Nanobody design against a clostridial XRE family transcriptional regulator

Target, an XRE family transcriptional regulator from Clostridia (possibly a single domain): MNNTLGDKIKHLLFLRSMKQADLVKVSGVSKATISELINNKQKNPSIETIEKIAKALRVSPLYFLEENAVTPLEVAPHLPQHIREFILNSENMDYIVLAHKLKSKNLPVEVMEKIIESYESLIQNKKYANS

Starting nanobody, numbered sequentially along the chain: QVQLVESGGGLVQAGGSLRLSCAASESISSINFMGWFRQAPGPEREFVATIAIKSGTTYYRNSVKGRFTISRDNAKNTVYLQMNNMKPEDTAVYYCAADGPSRGNPDDYDIYWGQGTQVTVSS

In silico complex, binder last:
């Protein structure tokens, strides 16, 4: 795959069984602009245009901005590797959902850390008492 | 405009193998993507496998990864789906698809579909 913005858009349309006209309708980006992007005639669209297309195709806008990115791991190179691996492991989805829930309830991280420490102390004391 | 003809469907026992073929009416060198979709009784066609014709890069639905292989033969204008270790849930009508210029406007792209071939996996 050539990894051009146009090639990425065409591939996503194909995977989602979407016509070009569907993308125009859902994204609100003009037919002319989408045609130019798909045909590789415009290579530097505005950030707003990229965001509208990404939302319509249900992908991160970063997929379109990273010419060398093939996987989500390559999209976020500034994160420590163990954090990228954690986020990308589907077995960790419950933890990711929990983190979002804690933030949405405005629970301070420091309080959550203290709760974890208290639980660890309880478990350790229980193990010691039962040994 | 490209026409797609599927073949190779049929009845197979669970654990068995089947190979689907999709012949294009025109050279596939100008096509960006070809692939396979399937539709069981129910609401929607689902993606199975695609191949980028120029690069040979392949993409698979997670549930078929490791069991199905998509490949191309550009000289024959044909794309294949090798389906191994088949399961009853693979039972569906399989459709070949390709992108290409829209019939009414060559600057637009559209998706072209074959007529479909029935694949049935018995338990």
């Amino acid at each position: 795959m050539n990894n051009t913005l146009g090639d990425k858009i065409k591939h996503l349309l194909f995977l989602r069984s979407m016509k070009q006209a569907d993308l125009v309708k859902v994204s609100g980006v003009s037919k002319a602009t989408i045609s130019e992007l798909i045909n590789n005639k415009q290579k530097n669209p505005s950030i707003e245009t990229i965001e509208k297309i990404a939302k319509a195709l249900r992908v991160s806008p970063l997929y379109f901005l990273e010419e060398n990115a093939v996987t989500p791991l390559e999209v976020a190179p500034h994160l420590p590797q163990h954090i990228r691996e954690f986020i990308l492991n589907s077995e960790n989805m419950d933890y990711i959902v929990l983190a979002h829930k804690l933030k949405s309830k405005n629970l301070p991280v420091e309080v959550m850390e203290k709760i974890i420490e208290s639980y660890e102390s309880l478990i350790q004391n229980k193990k010691y008492a039962n040994s | 405009q490209v026409q797609l003809v599927e073949s190779g469907g049929g009845l197979v026992q669970a654990g068995g193998s089947l190979r689907l073929s999709c012949a294009a009416s025109e050279s596939i060198s100008s096509i960006n993507f070809m692939g396979w979709f399937r539709q069981a009784p129910g609401p929607e066609r689902e993606f199975v496998a695609t191949i980028a014709i120029k690069s040979g890069t392949t993409y698979y639905r997670n549930s078929v990864k490791g069991r199905f292989t998509i490949s191309r033969d550009n000289a024959k204008n044909t794309v294949y789906l090798q389906m191994n270790n088949m399961k009853p849930e693979d039972t569906a009508v399989y459709y070949c698809a390709a992108d290409g210029p829209s019939r009414g406007n060559p600057d637009d792209y559209d998706i072209y579909w074959g007529q479909g071939t029935q694949v049935t996996v018995s338990s």

All structures and binding effects described here come from computation, not experiment.

1. With valine in place of Asn32 and arginine in place of Tyr59, the nanobody is expected to be a weaker binder. Asn32 grazes the target's Lys10 and Tyr59 rests against its His11, but the variant yields no reliable complex. Neither substitution can be blamed individually, and the starting sequence remains the working design.

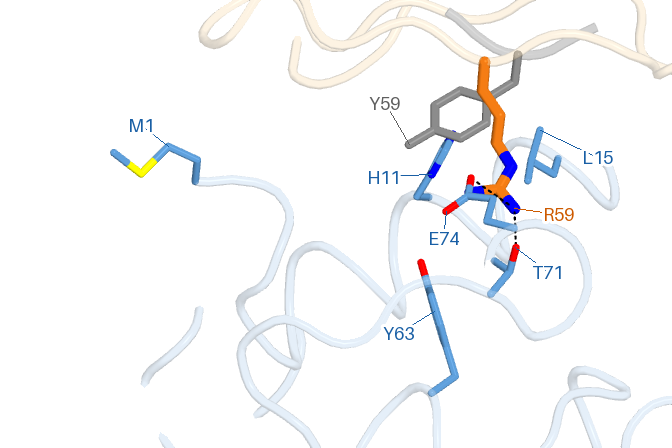
Arginine in place of Tyr59 near target His11 and Leu15, with the old side chain gray, the new one orange and target residues blue. Here and below, any dashes link polar atoms that lie close in one sampled model; only those that persist from model to model count as bonds in the text.

2. Histidine in place of Asp107, in CDR3, is predicted to be deleterious and is dropped. Asp107 makes a backbone hydrogen bond to target Asn39, whereas the variant cannot be placed with confidence. Losing a negative charge near target Lys41 may be responsible.

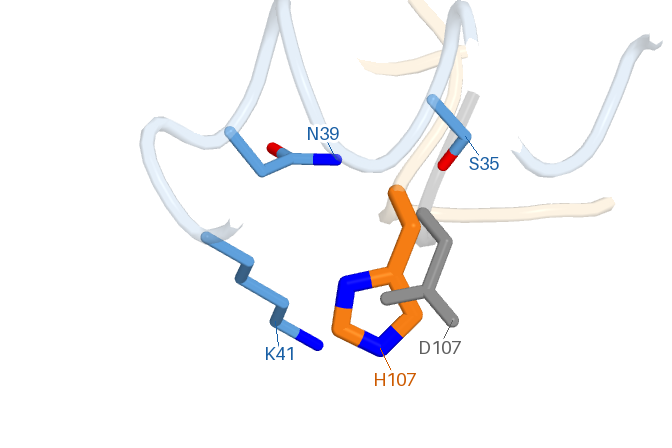
Histidine in place of Asp107, with target Ser35, Asn39 and Lys41.

3. Leucine in place of both Phe33 and Asp99 outperforms by a wide margin in silico, giving a new working design. Leu33 keeps the phenylalanine's contacts with target His11 and Phe14 but gives up Lys10. Where Asp99 only brushes Phe14, Leu99 lies against both Phe14 and Lys10, and the binder's Tyr59 now reaches target Leu15. A more hydrophobic surround for Phe14 plausibly helps, though the credit belongs to the pair.

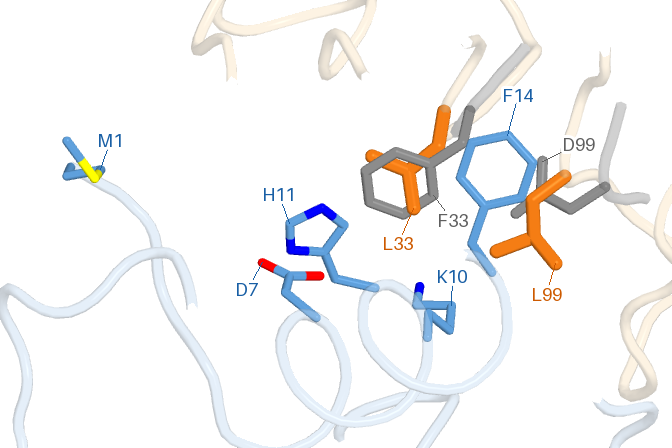
Leucines in place of Phe33 and Asp99, with target Lys10, His11 and Phe14.

4. Asparagine in place of Asp108 is predicted to be neutral, so aspartate stays. Both side chains sit against target Gln20 and hydrogen-bond to it, suggesting that this contact needs a polar group but no charge.

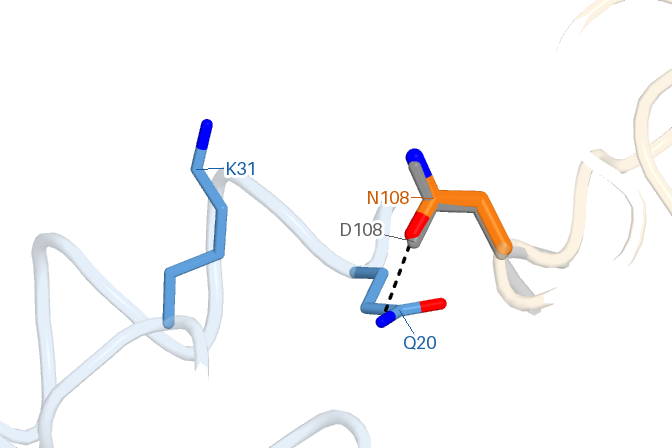
Asparagine in place of Asp108, with target Gln20 and Lys31.

5. The variant with arginine in place of Ala97 is far inferior by the score and is discarded. Alanine's methyl group meets target Phe14; with arginine, no dependable binding arrangement emerges. A long, charged side chain probably cannot fit this close, nonpolar space.

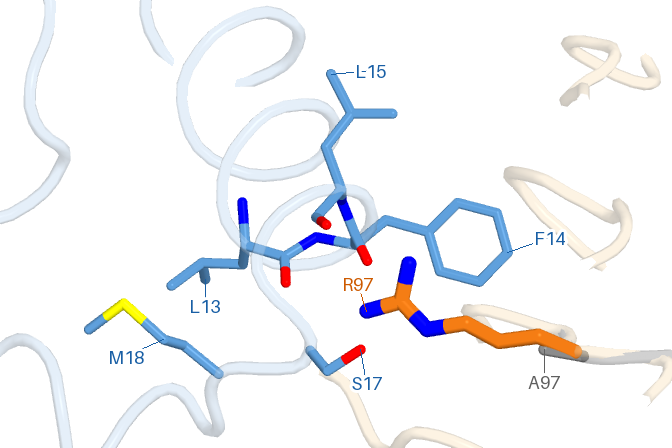
Arginine in place of Ala97, overlaid on the earlier pose, with target Leu13, Phe14 and Leu15.

6. Valine in place of Tyr109 gives what is expected to be a stronger binder, and it is carried forward. The backbone hydrogen bond to target Gln20 survives, while the tyrosine's contacts with target Lys10 and Ile38 drop out of this model. The contacts do not explain the gain.

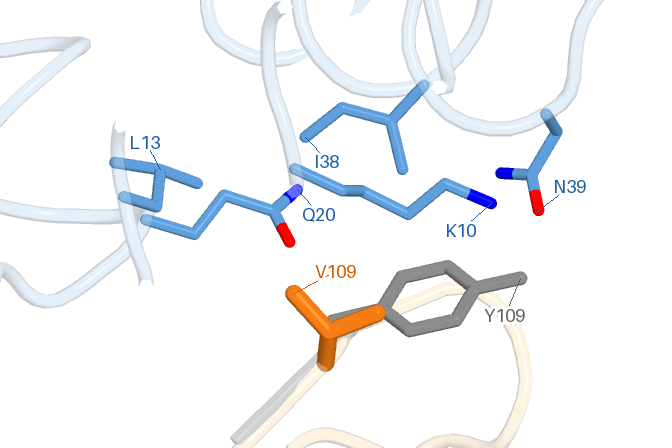
Valine in place of Tyr109, with target Lys10, Gln20 and Ile38.

7. Asparagine in place of Lys54, together with isoleucine in place of Ala98, leaves the score essentially level, and neither is kept. Position 54 has no lasting contact with the target in either form, and position 98 only skims target Phe14, even with the larger side chain.

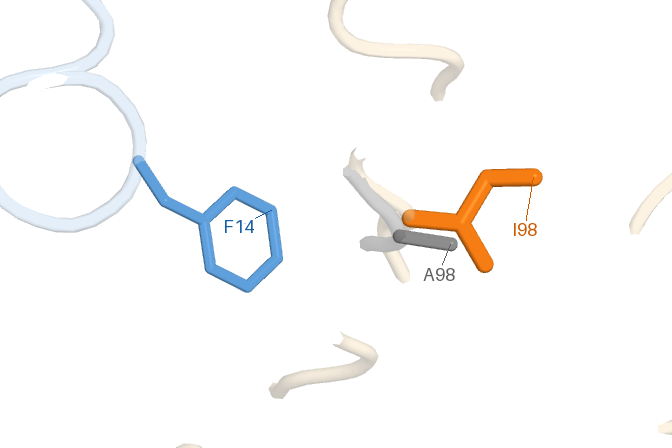
Isoleucine in place of Ala98, with target Phe14.

8. Tyrosine in place of Asn32, in CDR1, is predicted to be beneficial and joins the working design. A glancing contact with target Lys10 becomes substantial, probably because an aromatic ring offers a broad surface to the lysine's hydrocarbon stem. The binder's Asp107 also gains a backbone hydrogen bond to target Ser35.

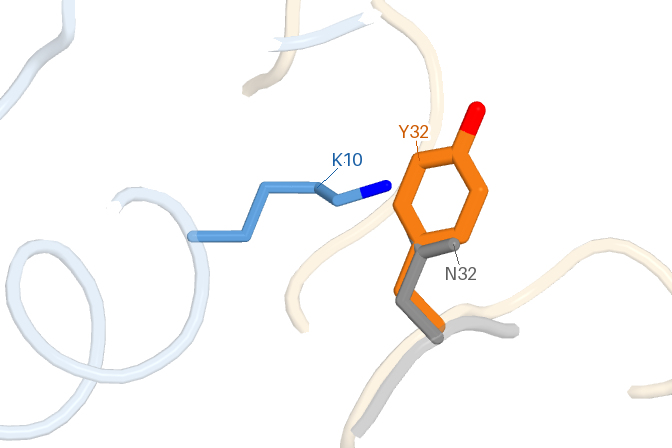
Tyrosine in place of Asn32, with target Lys10.

9. Combining isoleucine in place of Leu33 with phenylalanine in place of Thr50 underperforms in silico, so both are set aside. Ile33 adds a contact with target Lys10, and Asp108 gains a salt bridge to target Lys31. However, Phe50 merely leans on target His11, where threonine forms a hydrogen bond. The binder's Tyr59 also loses His11, and Leu99 and Ile111 lose target Phe14, hinting that the new shapes displace their neighbors.

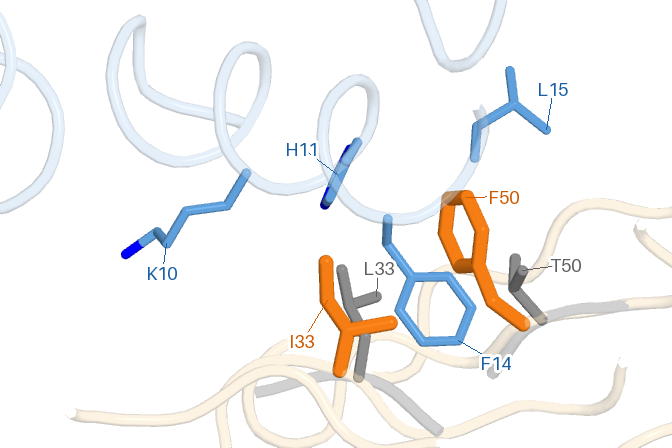
Isoleucine in place of Leu33 and phenylalanine in place of Thr50, with target Lys10, His11, Phe14 and Leu15.

10. Tryptophan in place of Ile53 makes no appreciable difference in silico and is not adopted. Neither residue engages the target consistently, so added bulk at this CDR2 position appears to have nothing to meet.

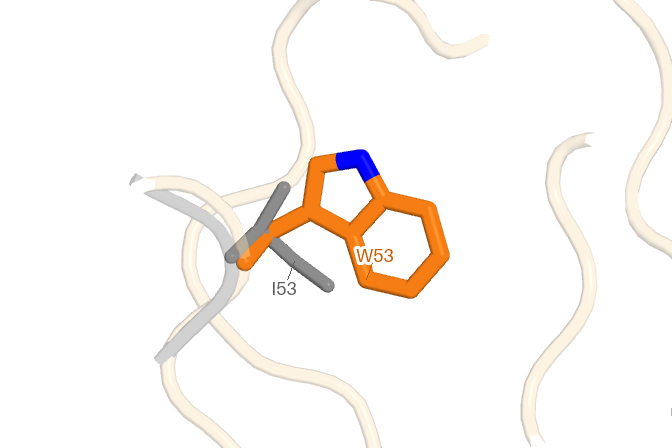
Tryptophan in place of Ile53, with no target residue near enough to draw.

11. Weaker binding is expected with asparagine in place of Thr57 and valine in place of Ile111, and the working design stands. Thr57 sits against target Met1, while Asn57 only grazes Met1 and Asn2. Val111 keeps target Phe14 but not Ser17. The binder's Trp113 loses Ser17 too, and Val109 loses target Ile38, which the working design has regained. Either substitution could account for the looser fit.

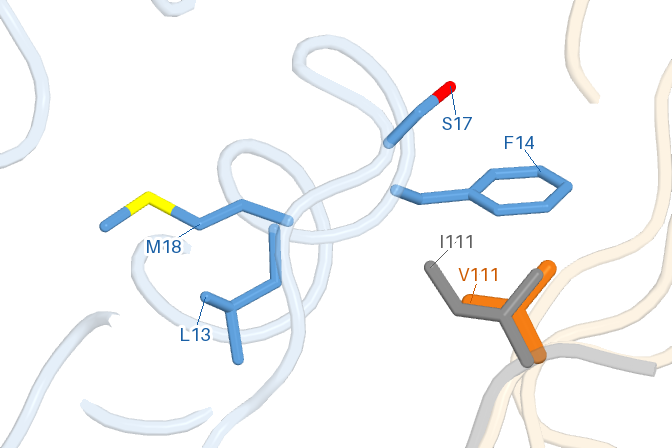
Valine in place of Ile111, with target Phe14 and Ser17.

12. Phenylalanine in place of Tyr32 scores about the same, and tyrosine is retained. Either ring lies against target Lys10, which implies that the hydroxyl contributes little here.

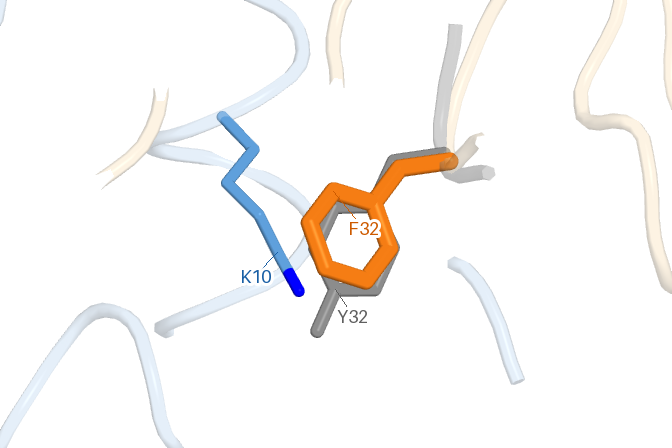
Phenylalanine in place of Tyr32, with target Lys10.

13. Phenylalanine in place of Tyr59 is predicted to be strongly deleterious and is rejected. Tyr59 bridges target His11 and Leu15, and without its hydroxyl no trustworthy complex is obtained. That group seems important, although the modelled contacts show no hydrogen bond to explain why.

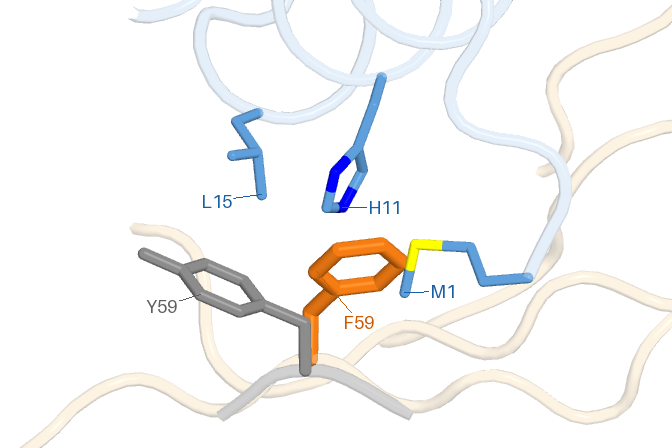
Phenylalanine in place of Tyr59, overlaid on the earlier pose, with target Met1, His11 and Leu15.

14. With glycine in place of Leu33 and alanine in place of Gly35, the variant underperforms severely in silico and goes no further. Leu33 covers target His11 and Phe14, and Gly35 lies at the edge of Phe14; the variant's position on the target is uncertain. Removing the leucine may leave a cavity, or the added methyl may crowd Phe14.

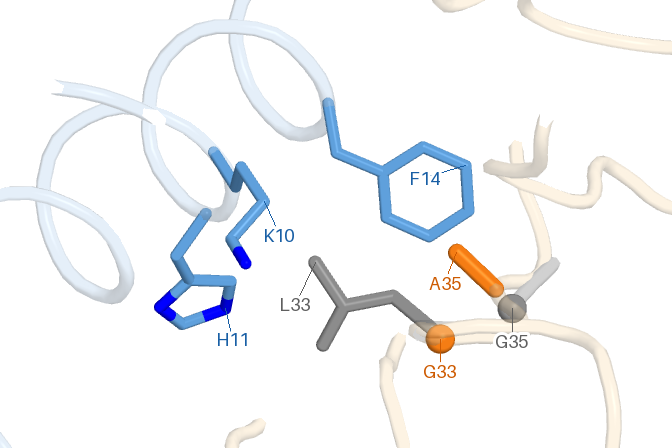
Glycine in place of Leu33 and alanine in place of Gly35, overlaid on the earlier pose, with target Lys10, His11 and Phe14.

15. Phenylalanine in place of Thr50, paired with threonine in place of Ile111, is inferior by the score and is not kept. Phe50 touches target His11, Phe14 and Leu15 but forfeits the hydrogen bond to His11. Thr111 holds Phe14, yet both it and the binder's Trp113 lose target Ser17. The salt bridge from Asp108 to target Lys31 reappears, evidently without offsetting these losses.

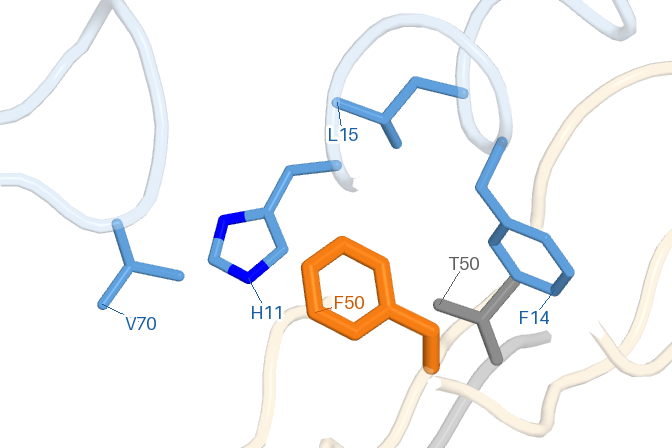
Phenylalanine in place of Thr50, with target His11, Phe14 and Leu15.

The best design overall is variant 8, carrying Tyr32, Leu33, Leu99 and Val109. It is far superior to the start by the score, with a confidently predicted interface.

Final sequence: QVQLVESGGGLVQAGGSLRLSCAASESISSIYLMGWFRQAPGPEREFVATIAIKSGTTYYRNSVKGRFTISRDNAKNTVYLQMNNMKPEDTAVYYCAALGPSRGNPDDVDIYWGQGTQVTVSS

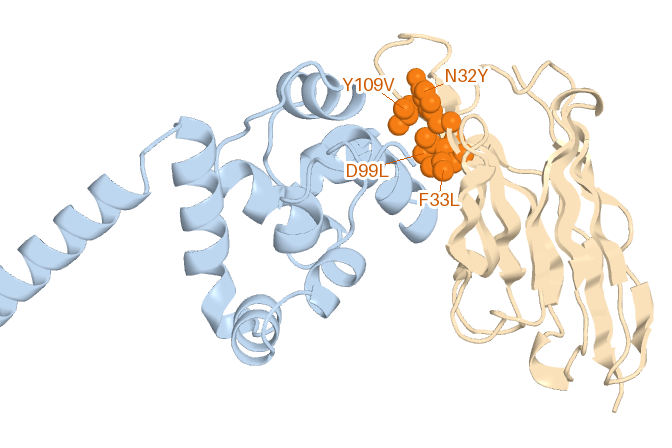
The final complex, with the target pale blue, the binder pale orange and side chains that differ from the start as orange spheres.

The predictions favor a close, largely hydrophobic enclosure for target Phe14, built from the binder's Leu33, Phe37, Thr50, Ala97, Leu99 and Ile111. Target Lys10 suits an aromatic ring at binder position 32, alongside Leu99 and a compact Val109, which also reaches target Ile38. Around target His11 and Leu15, the preferred arrangement uses Tyr59 with its hydroxyl, a hydrogen bond from Thr50 to His11, and Phe47 against Leu15.

CDR3 supplies most of the polar contacts. In the final model, Asp107 forms a salt bridge with target Lys41 and backbone hydrogen bonds with Ser35 and Asn39, while target Gln20 is served by the Val109 backbone and either aspartate or asparagine at binder position 108.

The predictions argue against arginine at 97, histidine at 107 and phenylalanine at 59. Phenylalanine at 50, glycine at 33 and shorter side chains at 111 also look unfavorable, though these are tested only alongside other substitutions. The changes tried at 53, 54 and 98 offer no evident gain.